Scientist: An arginine projects from a helix beside several leucines on our target, a ribosomal protein eL8/eL30/eS12/Gadd45 domain-containing protein from Eubacteriales.

The target sequence is: MGTPDRTLGALGLCAKARALVCGTPMICEALAGRRKPRLTVLAADNSAATDKRLEDKCRYYGVPTVRIAQDGEALARAVGKSGRLAAVAVTDENLCRLVRSTLDTRNENHNT

The starting nanobody, numbered sequentially rather than by an antibody scheme, is: EVQLVESGGGLVQAGGSLRLSCVASGIITDSYLLAWYRQPPGNERDWVATIYRKYLLYADSVKGRFTVSRDNAKNTLYLQMNSLEPEDTATYYCWDDDRKIWGQGTLVTVSS

The two are predicted to dock like this:
């Protein structure tokens, strides 16, 4: 049993720290710029076309992508936006590490 | 071969408080990502709280009641647990994400 809220909580911290780029157009612009994303996070309920567009662009620029378990409405709420977001991108290395740490659910069943 | 040793668990009445400690046998600094997890009897291990640099994250079920902190001079991670409820009954584990190691756990039992 994972804790699906911890990833959204970490993304909320990214937003508060101004280390988050929200939405596909802004992410594509950031990928080509100086404030390059470190990780792109995709909502669970995107169309295949939306996911492919972002994944291909991120791959071209060497930026990893991950999909979270929550939908675009939950993602938007977590980062202080109304409606839906298909994706956000983390631009800070330390906060990227924090977000990545919330995505490893396989360790939840591990005992010492 | 760093080890983590939890302590401070025990039997407490609902509404009470406990402070858990996790002592590392090696150096921990602000750059270490440290977390508390808990495993209720018969259930999977659930995330509780994370501390990384200045960032603190909490599971929704413990927000406002639990506080994670660290003392780097003592290589120790803490979990202050207030307003304990029977649902908080679990074995509590600390996790060092940098070294990928778990502690052995400390049992907390909250009676009604």
């Amino acid at each position: 049993m994972g804790t699906p809220d911890r990833t959204l909580g970490a993304l909320g911290l990214c937003a508060k720290a101004r280390a988050l780029v929200c939405g596909t157009p802004m992410i594509c612009e950031a990928l080509a710029g100086r404030r390059k994303p470190r990780l792109t996070v995709l909502a669970a309920d995107n169309s295949a076309a939306t996911d492919k567009r972002l994944e291909d662009k991120c791959r071209y620029y060497g930026v990893p992508t991950v999909r979270i378990a929550q939908d675009g409405e939950a993602l938007a709420r977590a980062v202080g936006k109304s409606g839906r977001l298909a994706a956000v991108a983390v631009t800070d290395e330390n906060l990227c590490r924090l977000v990545r740490s919330t995505l490893d659910t396989r360790n939840e069943n591990h005992n010492t | 071969e760093v080890q983590l040793v939890e302590s401070g668990g025990g039997l407490v009445q609902a509404g009470g408080s406990l402070r858990l400690s996790c002592v590392a046998s090696g150096i921990i600094t602000d750059s270490y990502l440290l977390a508390w997890y808990r495993q209720p009897p018969g259930n999977e291990r659930d995330w509780v709280a994370t501390i990384y640099r200045k960032y603190l994250l909490y599971a929704d079920s413990v927000k406002g009641r639990f506080t994670v902190s660290r003392d780097n001079a003592k290589n120790t991670l803490y979990l202050q647990m207030n307003s304990l409820e029977p649902e908080d009954t679990a074995t509590y584990y600390c996790w060092d994400d940098d070294r990928k190691i778990w502690g052995q756990g400390t049992l907390v039992t909250v009676s009604s």

Colleague: Every structure and outcome here is a computational prediction, not a laboratory measurement. The starting nanobody has no reliable placement on the target.

Scientist: Which way does Y55W, in the binder's CDR2, shift affinity?

Colleague: Downward; affinity likely drops. Neither version docks convincingly, so contacts cannot explain why.

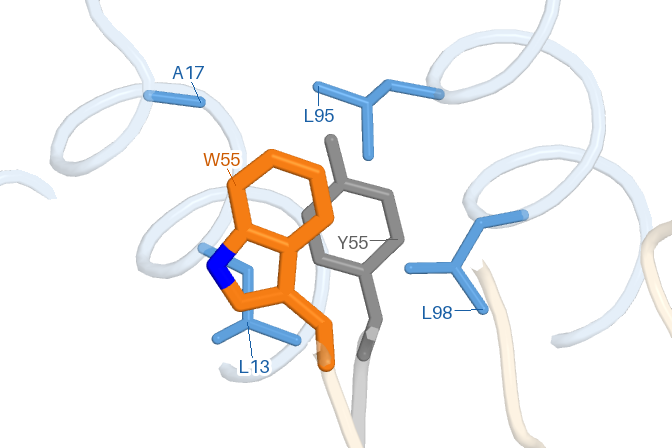
Y55W, with the old side chain gray, the new one orange, and target L13, A17, L95 and L98 blue. Only one of the repeated predictions is pictured each time, with dashes for its possible hydrogen bonds; the text follows the consensus of the predictions, so the two can differ.

Scientist: Suppose CDR2 carries L57K instead. Is that a poorer binder?

Colleague: Yes, a poorer one by prediction. A charged side chain replaces a hydrophobic one, and the placement stays uncertain.

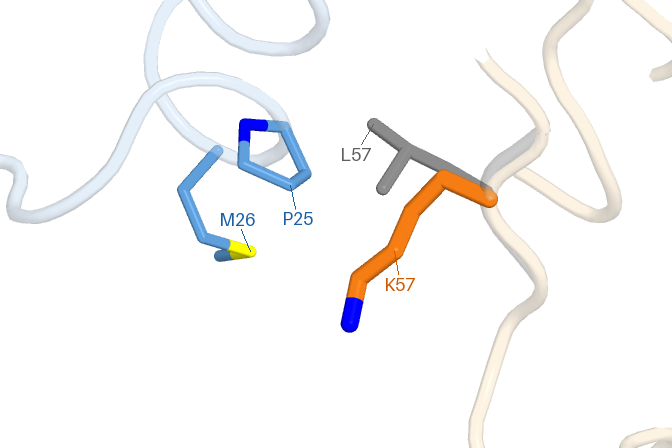
L57K near target P25 and M26, with the old binder laid onto the new pose.

Scientist: What's the verdict on neighboring L56D?

Colleague: Unfavorable: weaker predicted binding. Again there is no dependable interface to interpret, and the starting design remains the parent.

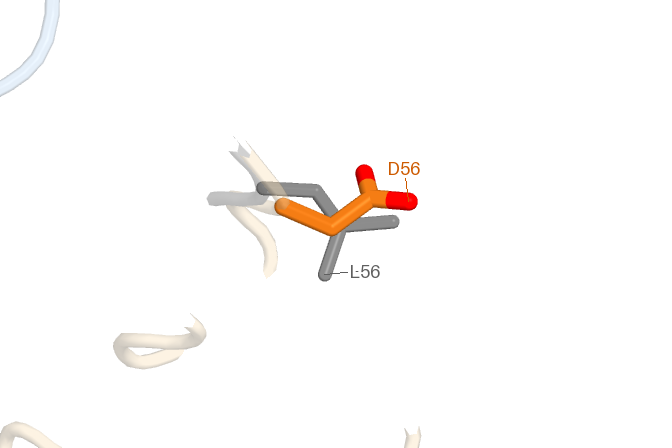
L56D, with the old binder laid onto the new pose and no target residue close enough to draw.

Scientist: Is the Y58I variant, also in CDR2, a better binder than the parent?

Colleague: Yes, it is predicted to be far better, and it becomes the parent. The binder now has a defined pose, yet its I58 makes no consistent target contact. The effect may be indirect, perhaps through how the smaller, branched side chain shapes CDR2.

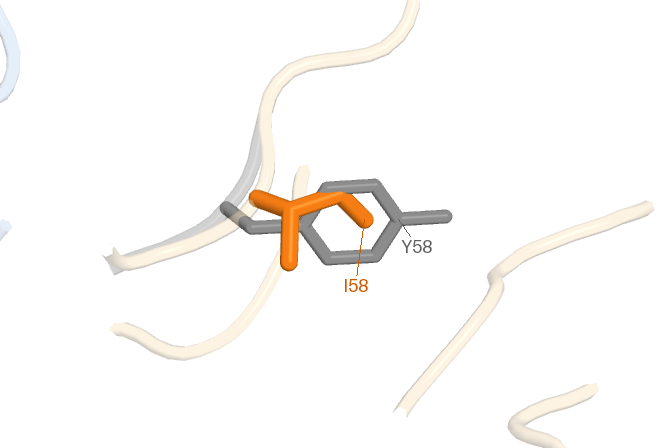
Y58I, with no target residue close enough to draw.

Scientist: In which direction does D97N, in CDR3, move affinity?

Colleague: Sharply downward, in the prediction. Binder D97 forms a salt bridge with target R97, the projecting arginine. Asparagine has a similar shape but no charge, and the pose becomes uncertain, suggesting that this particular parent relies on the attraction.

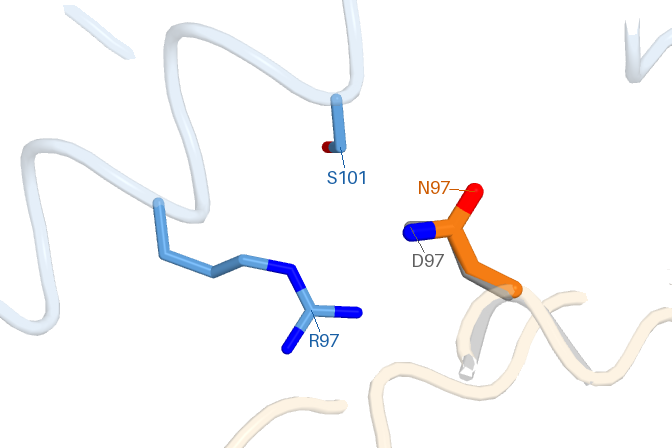
D97N laid onto the parent's pose, with target R97 and S101.

Scientist: Suppose Y55W is made in this parent. Does binding suffer?

Colleague: Yes, it is expected to suffer greatly. Binder Y55 rests against target L95 and L98, while the tryptophan variant has no reliable pose. The larger ring may be hard to accommodate in these surroundings.

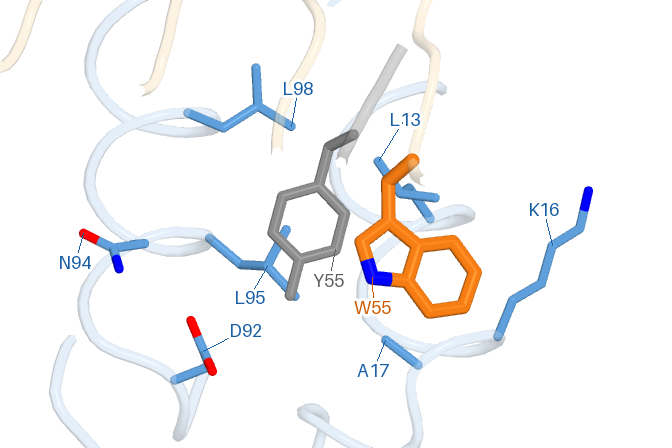
Y55W with target residues including L13, N94, L95 and L98.

Scientist: What's the verdict on D98E in CDR3?

Colleague: Unfavorable: much weaker computed binding. Binder D98 also forms a salt bridge with target R97. Glutamate keeps the charge but adds a methylene, and docking becomes uncertain, so geometry probably matters too.

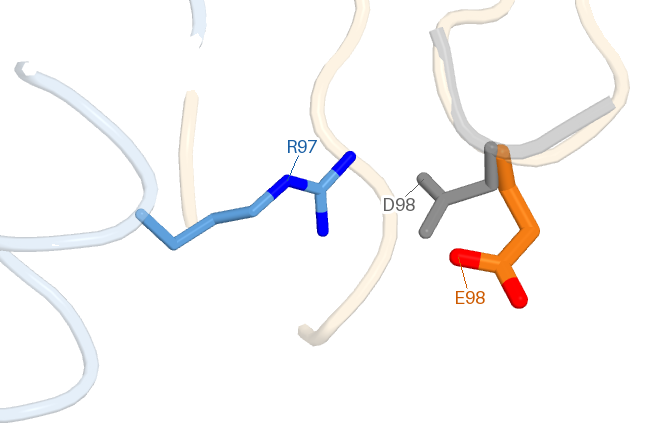
D98E laid onto the parent's pose, with target R97.

Scientist: Does Y52K, in CDR2, make a better binder than the parent?

Colleague: No, a far poorer one, as modelled. Binder Y52 hydrogen-bonds to target N94 and lies against N94, R97 and L98. The lysine variant finds no settled position, plausibly because it loses the flat ring and brings positive charge near the arginine.

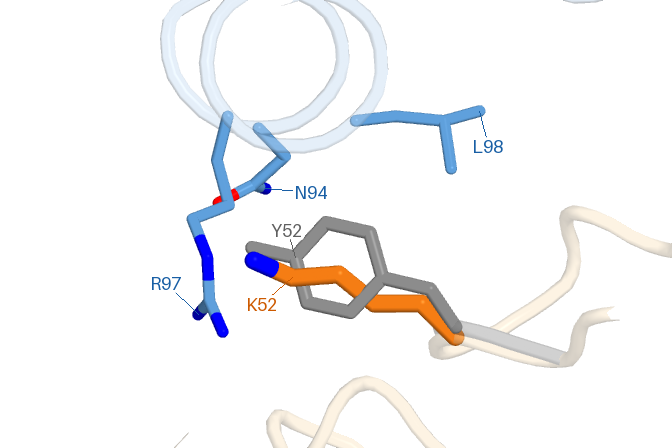
Y52K laid onto the parent's pose, with target N94, R97 and L98.

Scientist: Where does Y55P send affinity?

Colleague: Downward; it likely falls steeply, and no clear pose remains. Proline removes the ring covering target L95 and L98, and its constrained backbone may also distort CDR2.

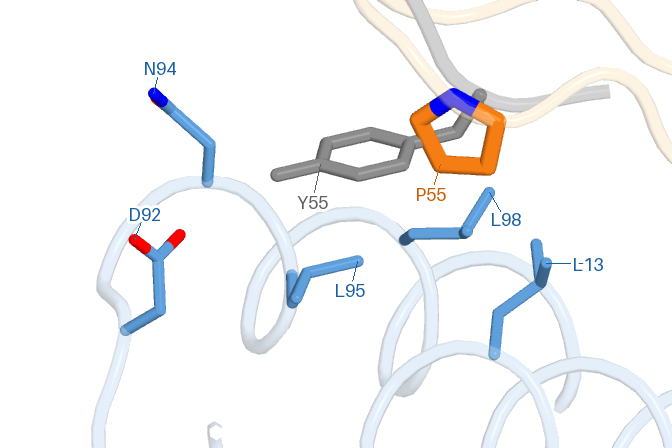
Y55P laid onto the parent's pose, with target L13, D92, N94, L95 and L98.

Scientist: Suppose CDR1 carries S31N. Is the binder poorer?

Colleague: Yes, it is predicted to be poorer. Both serine and asparagine only graze target R97, which explains little. Elsewhere, binder framework residue Y37 loses its hydrogen bond and packing with target E108, though that need not be the cause.

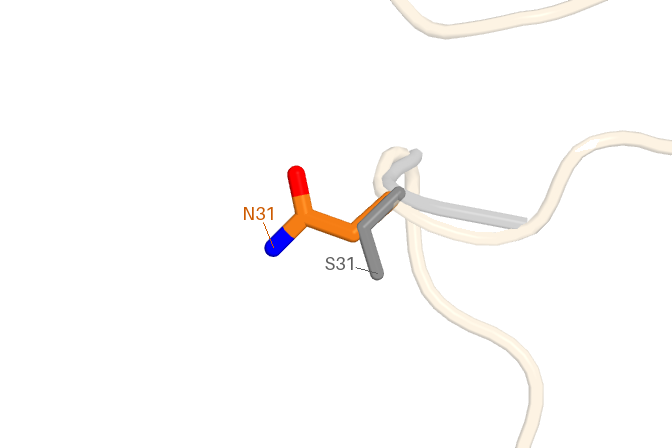
S31N, with no target residue close enough to draw.

Scientist: What's the verdict on L33N, also in CDR1?

Colleague: Indifferent: no real change in predicted binding, so the parent stays. Binder L33 sits against target R97, L98 and S101, whereas asparagine hydrogen-bonds to S101. Binder K100 gains a salt bridge with target D104, while binder Y37 loses its contacts with target E108 and binder Y52 its hydrogen bond to target N94. The gains and losses may cancel.

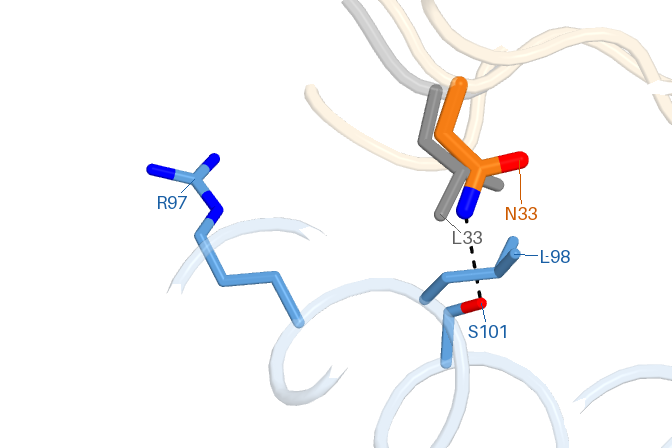
L33N with target R97, L98 and S101.

Scientist: Is a variant combining Y52W, L57V and D98Y better than the parent?

Colleague: No, it is computed to be far poorer, with no trustworthy pose. It enlarges the ring facing target N94, R97 and L98, shortens the leucine touching target G9, A10, L13 and L98, and removes a carboxylate paired with target R97. Any of these could contribute.

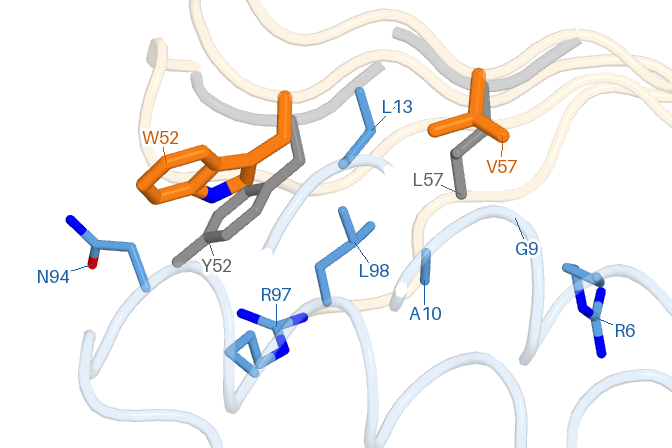
Y52W and L57V laid onto the parent's pose, with target residues including G9, A10, L13, N94, R97 and L98.

Scientist: Which way does Y52F shift affinity?

Colleague: Upward; affinity likely rises, and this variant becomes the parent. Phenylalanine keeps the packing against target N94, R97 and L98 without the hydrogen bond to N94. Binder Y37 also stops packing against target E108. The ring seems to be what counts, and the hydroxyl may cost more to bury than its bond repays.

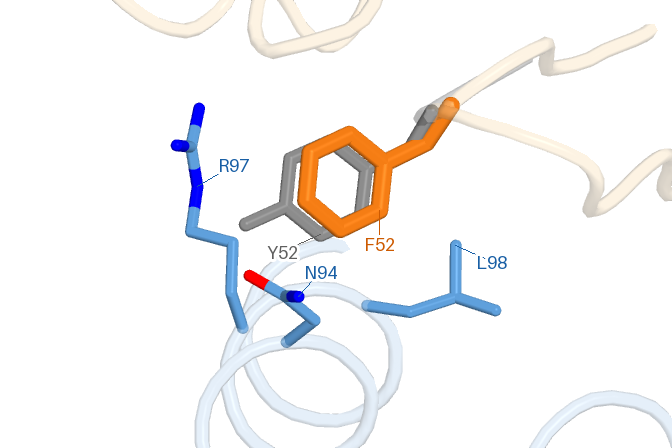
Y52F with target N94, R97 and L98.

Scientist: Suppose L33I, Y55W and D97N come together. Is the binder poorer?

Colleague: No, it is predicted to be better, and all three are carried forward. Binder I33 keeps contact with target R97 and S101 but leaves L98. Binder W55 keeps target L13 and L95, trading L98 for N94. Binder N97 gives up the salt bridge and leans on target S101. Meanwhile, binder S31 gains a backbone hydrogen bond to target R97, and binder R53 loses its hydrogen bond to target N94.

No single change can take the credit. Y55W and D97N each hurt alone in earlier parents, so their effects appear to depend on the surrounding residues.

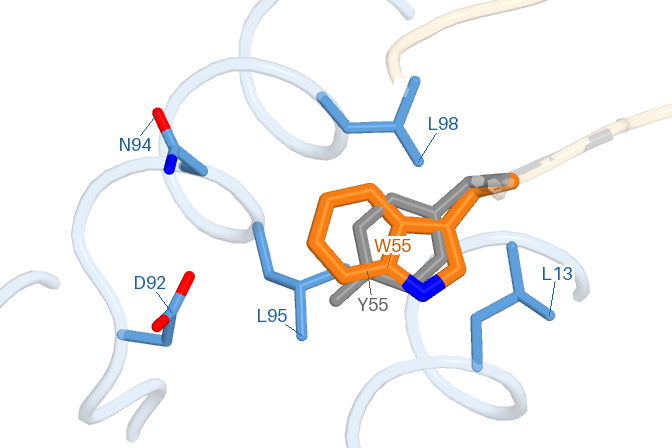
Y55W with target L13, D92, N94, L95 and L98.

Scientist: What's the verdict on I33A?

Colleague: Unfavorable: much weaker expected binding. Isoleucine fills space against target R97 and S101, while alanine only brushes S101. It is probably too short to pack well and, unlike asparagine, has no side-chain hydrogen bond to offer instead.

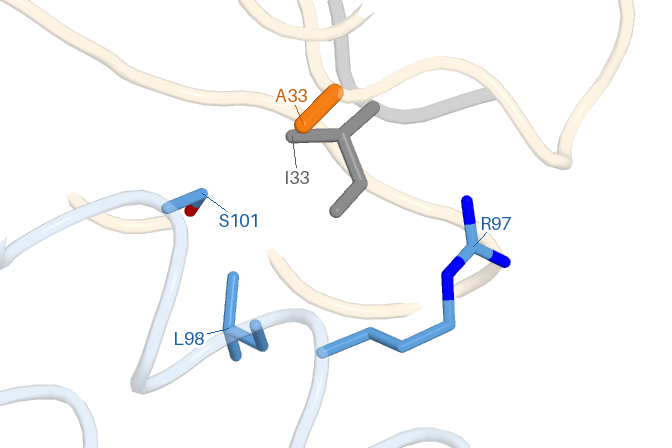
I33A with target R97, L98 and S101.

Scientist: Is the W55V variant a better binder than the parent?

Colleague: No, it is modelled as far poorer. The tryptophan's packing against target L13, N94 and L95 disappears, and the binder adopts a different pose in which valine just reaches target S101. A broad ring here may help hold the orientation.

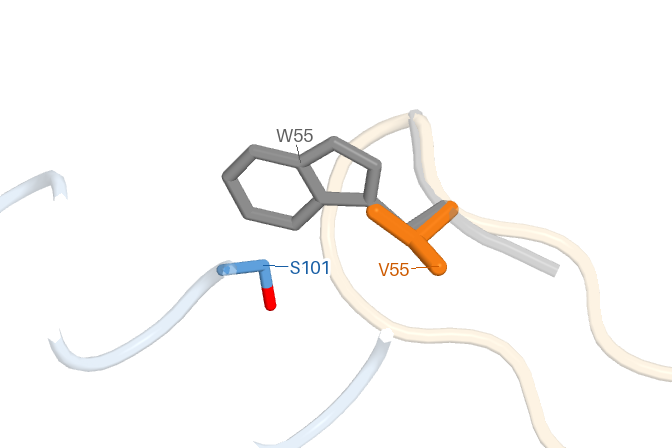
W55V near target S101, with the old binder laid onto the new pose.

Scientist: Which design is best overall?

Colleague: The one carrying L33I, Y52F, Y55W, Y58I and D97N. It has a confidently modelled interface and is predicted to bind far better than the start.

Its sequence is: EVQLVESGGGLVQAGGSLRLSCVASGIITDSYILAWYRQPPGNERDWVATIFRKWLLIADSVKGRFTVSRDNAKNTLYLQMNSLEPEDTATYYCWDNDRKIWGQGTLVTVSS

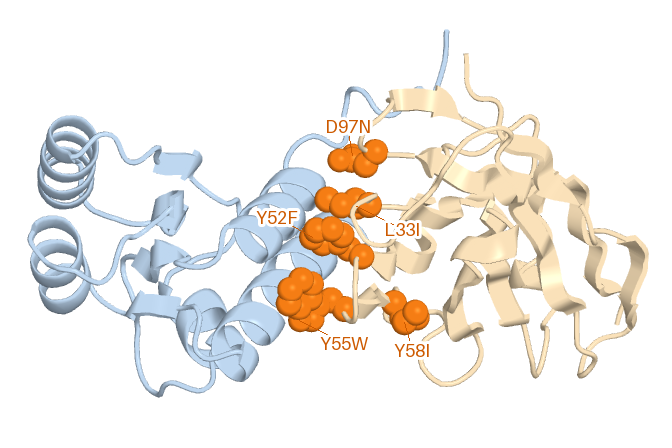
The final complex, with the target pale blue, the binder pale orange, and side chains that differ from the start as orange spheres.

Scientist: What does this target want from a binder?

Colleague: The predictions favor hydrophobic CDR2 side chains over its helices: phenylalanine at binder 52 against target N94, R97 and L98, an aromatic ring at binder 55 against target L13 and L95, and leucine at binder 57 against target G9, A10, L13 and L98. Isoleucine at binder 58 seems to help indirectly.

Around target R97, they favor a salt bridge from binder D98 and a side chain at binder 33 large enough to pack or to hydrogen-bond with target S101. Binder S31 adds a backbone hydrogen bond to the arginine. From the binder's framework, Y37 hydrogen-bonds to target R6 and E108, with W47 resting on the former and W102 on the latter.

They argue against lysine at binder 52, proline or valine at 55, alanine at 33, asparagine at 31, and even glutamate at 98. Tryptophan at binder 55 and asparagine at binder 97 fare well only together, alongside binder I33 and F52, so each should be judged in its own parent.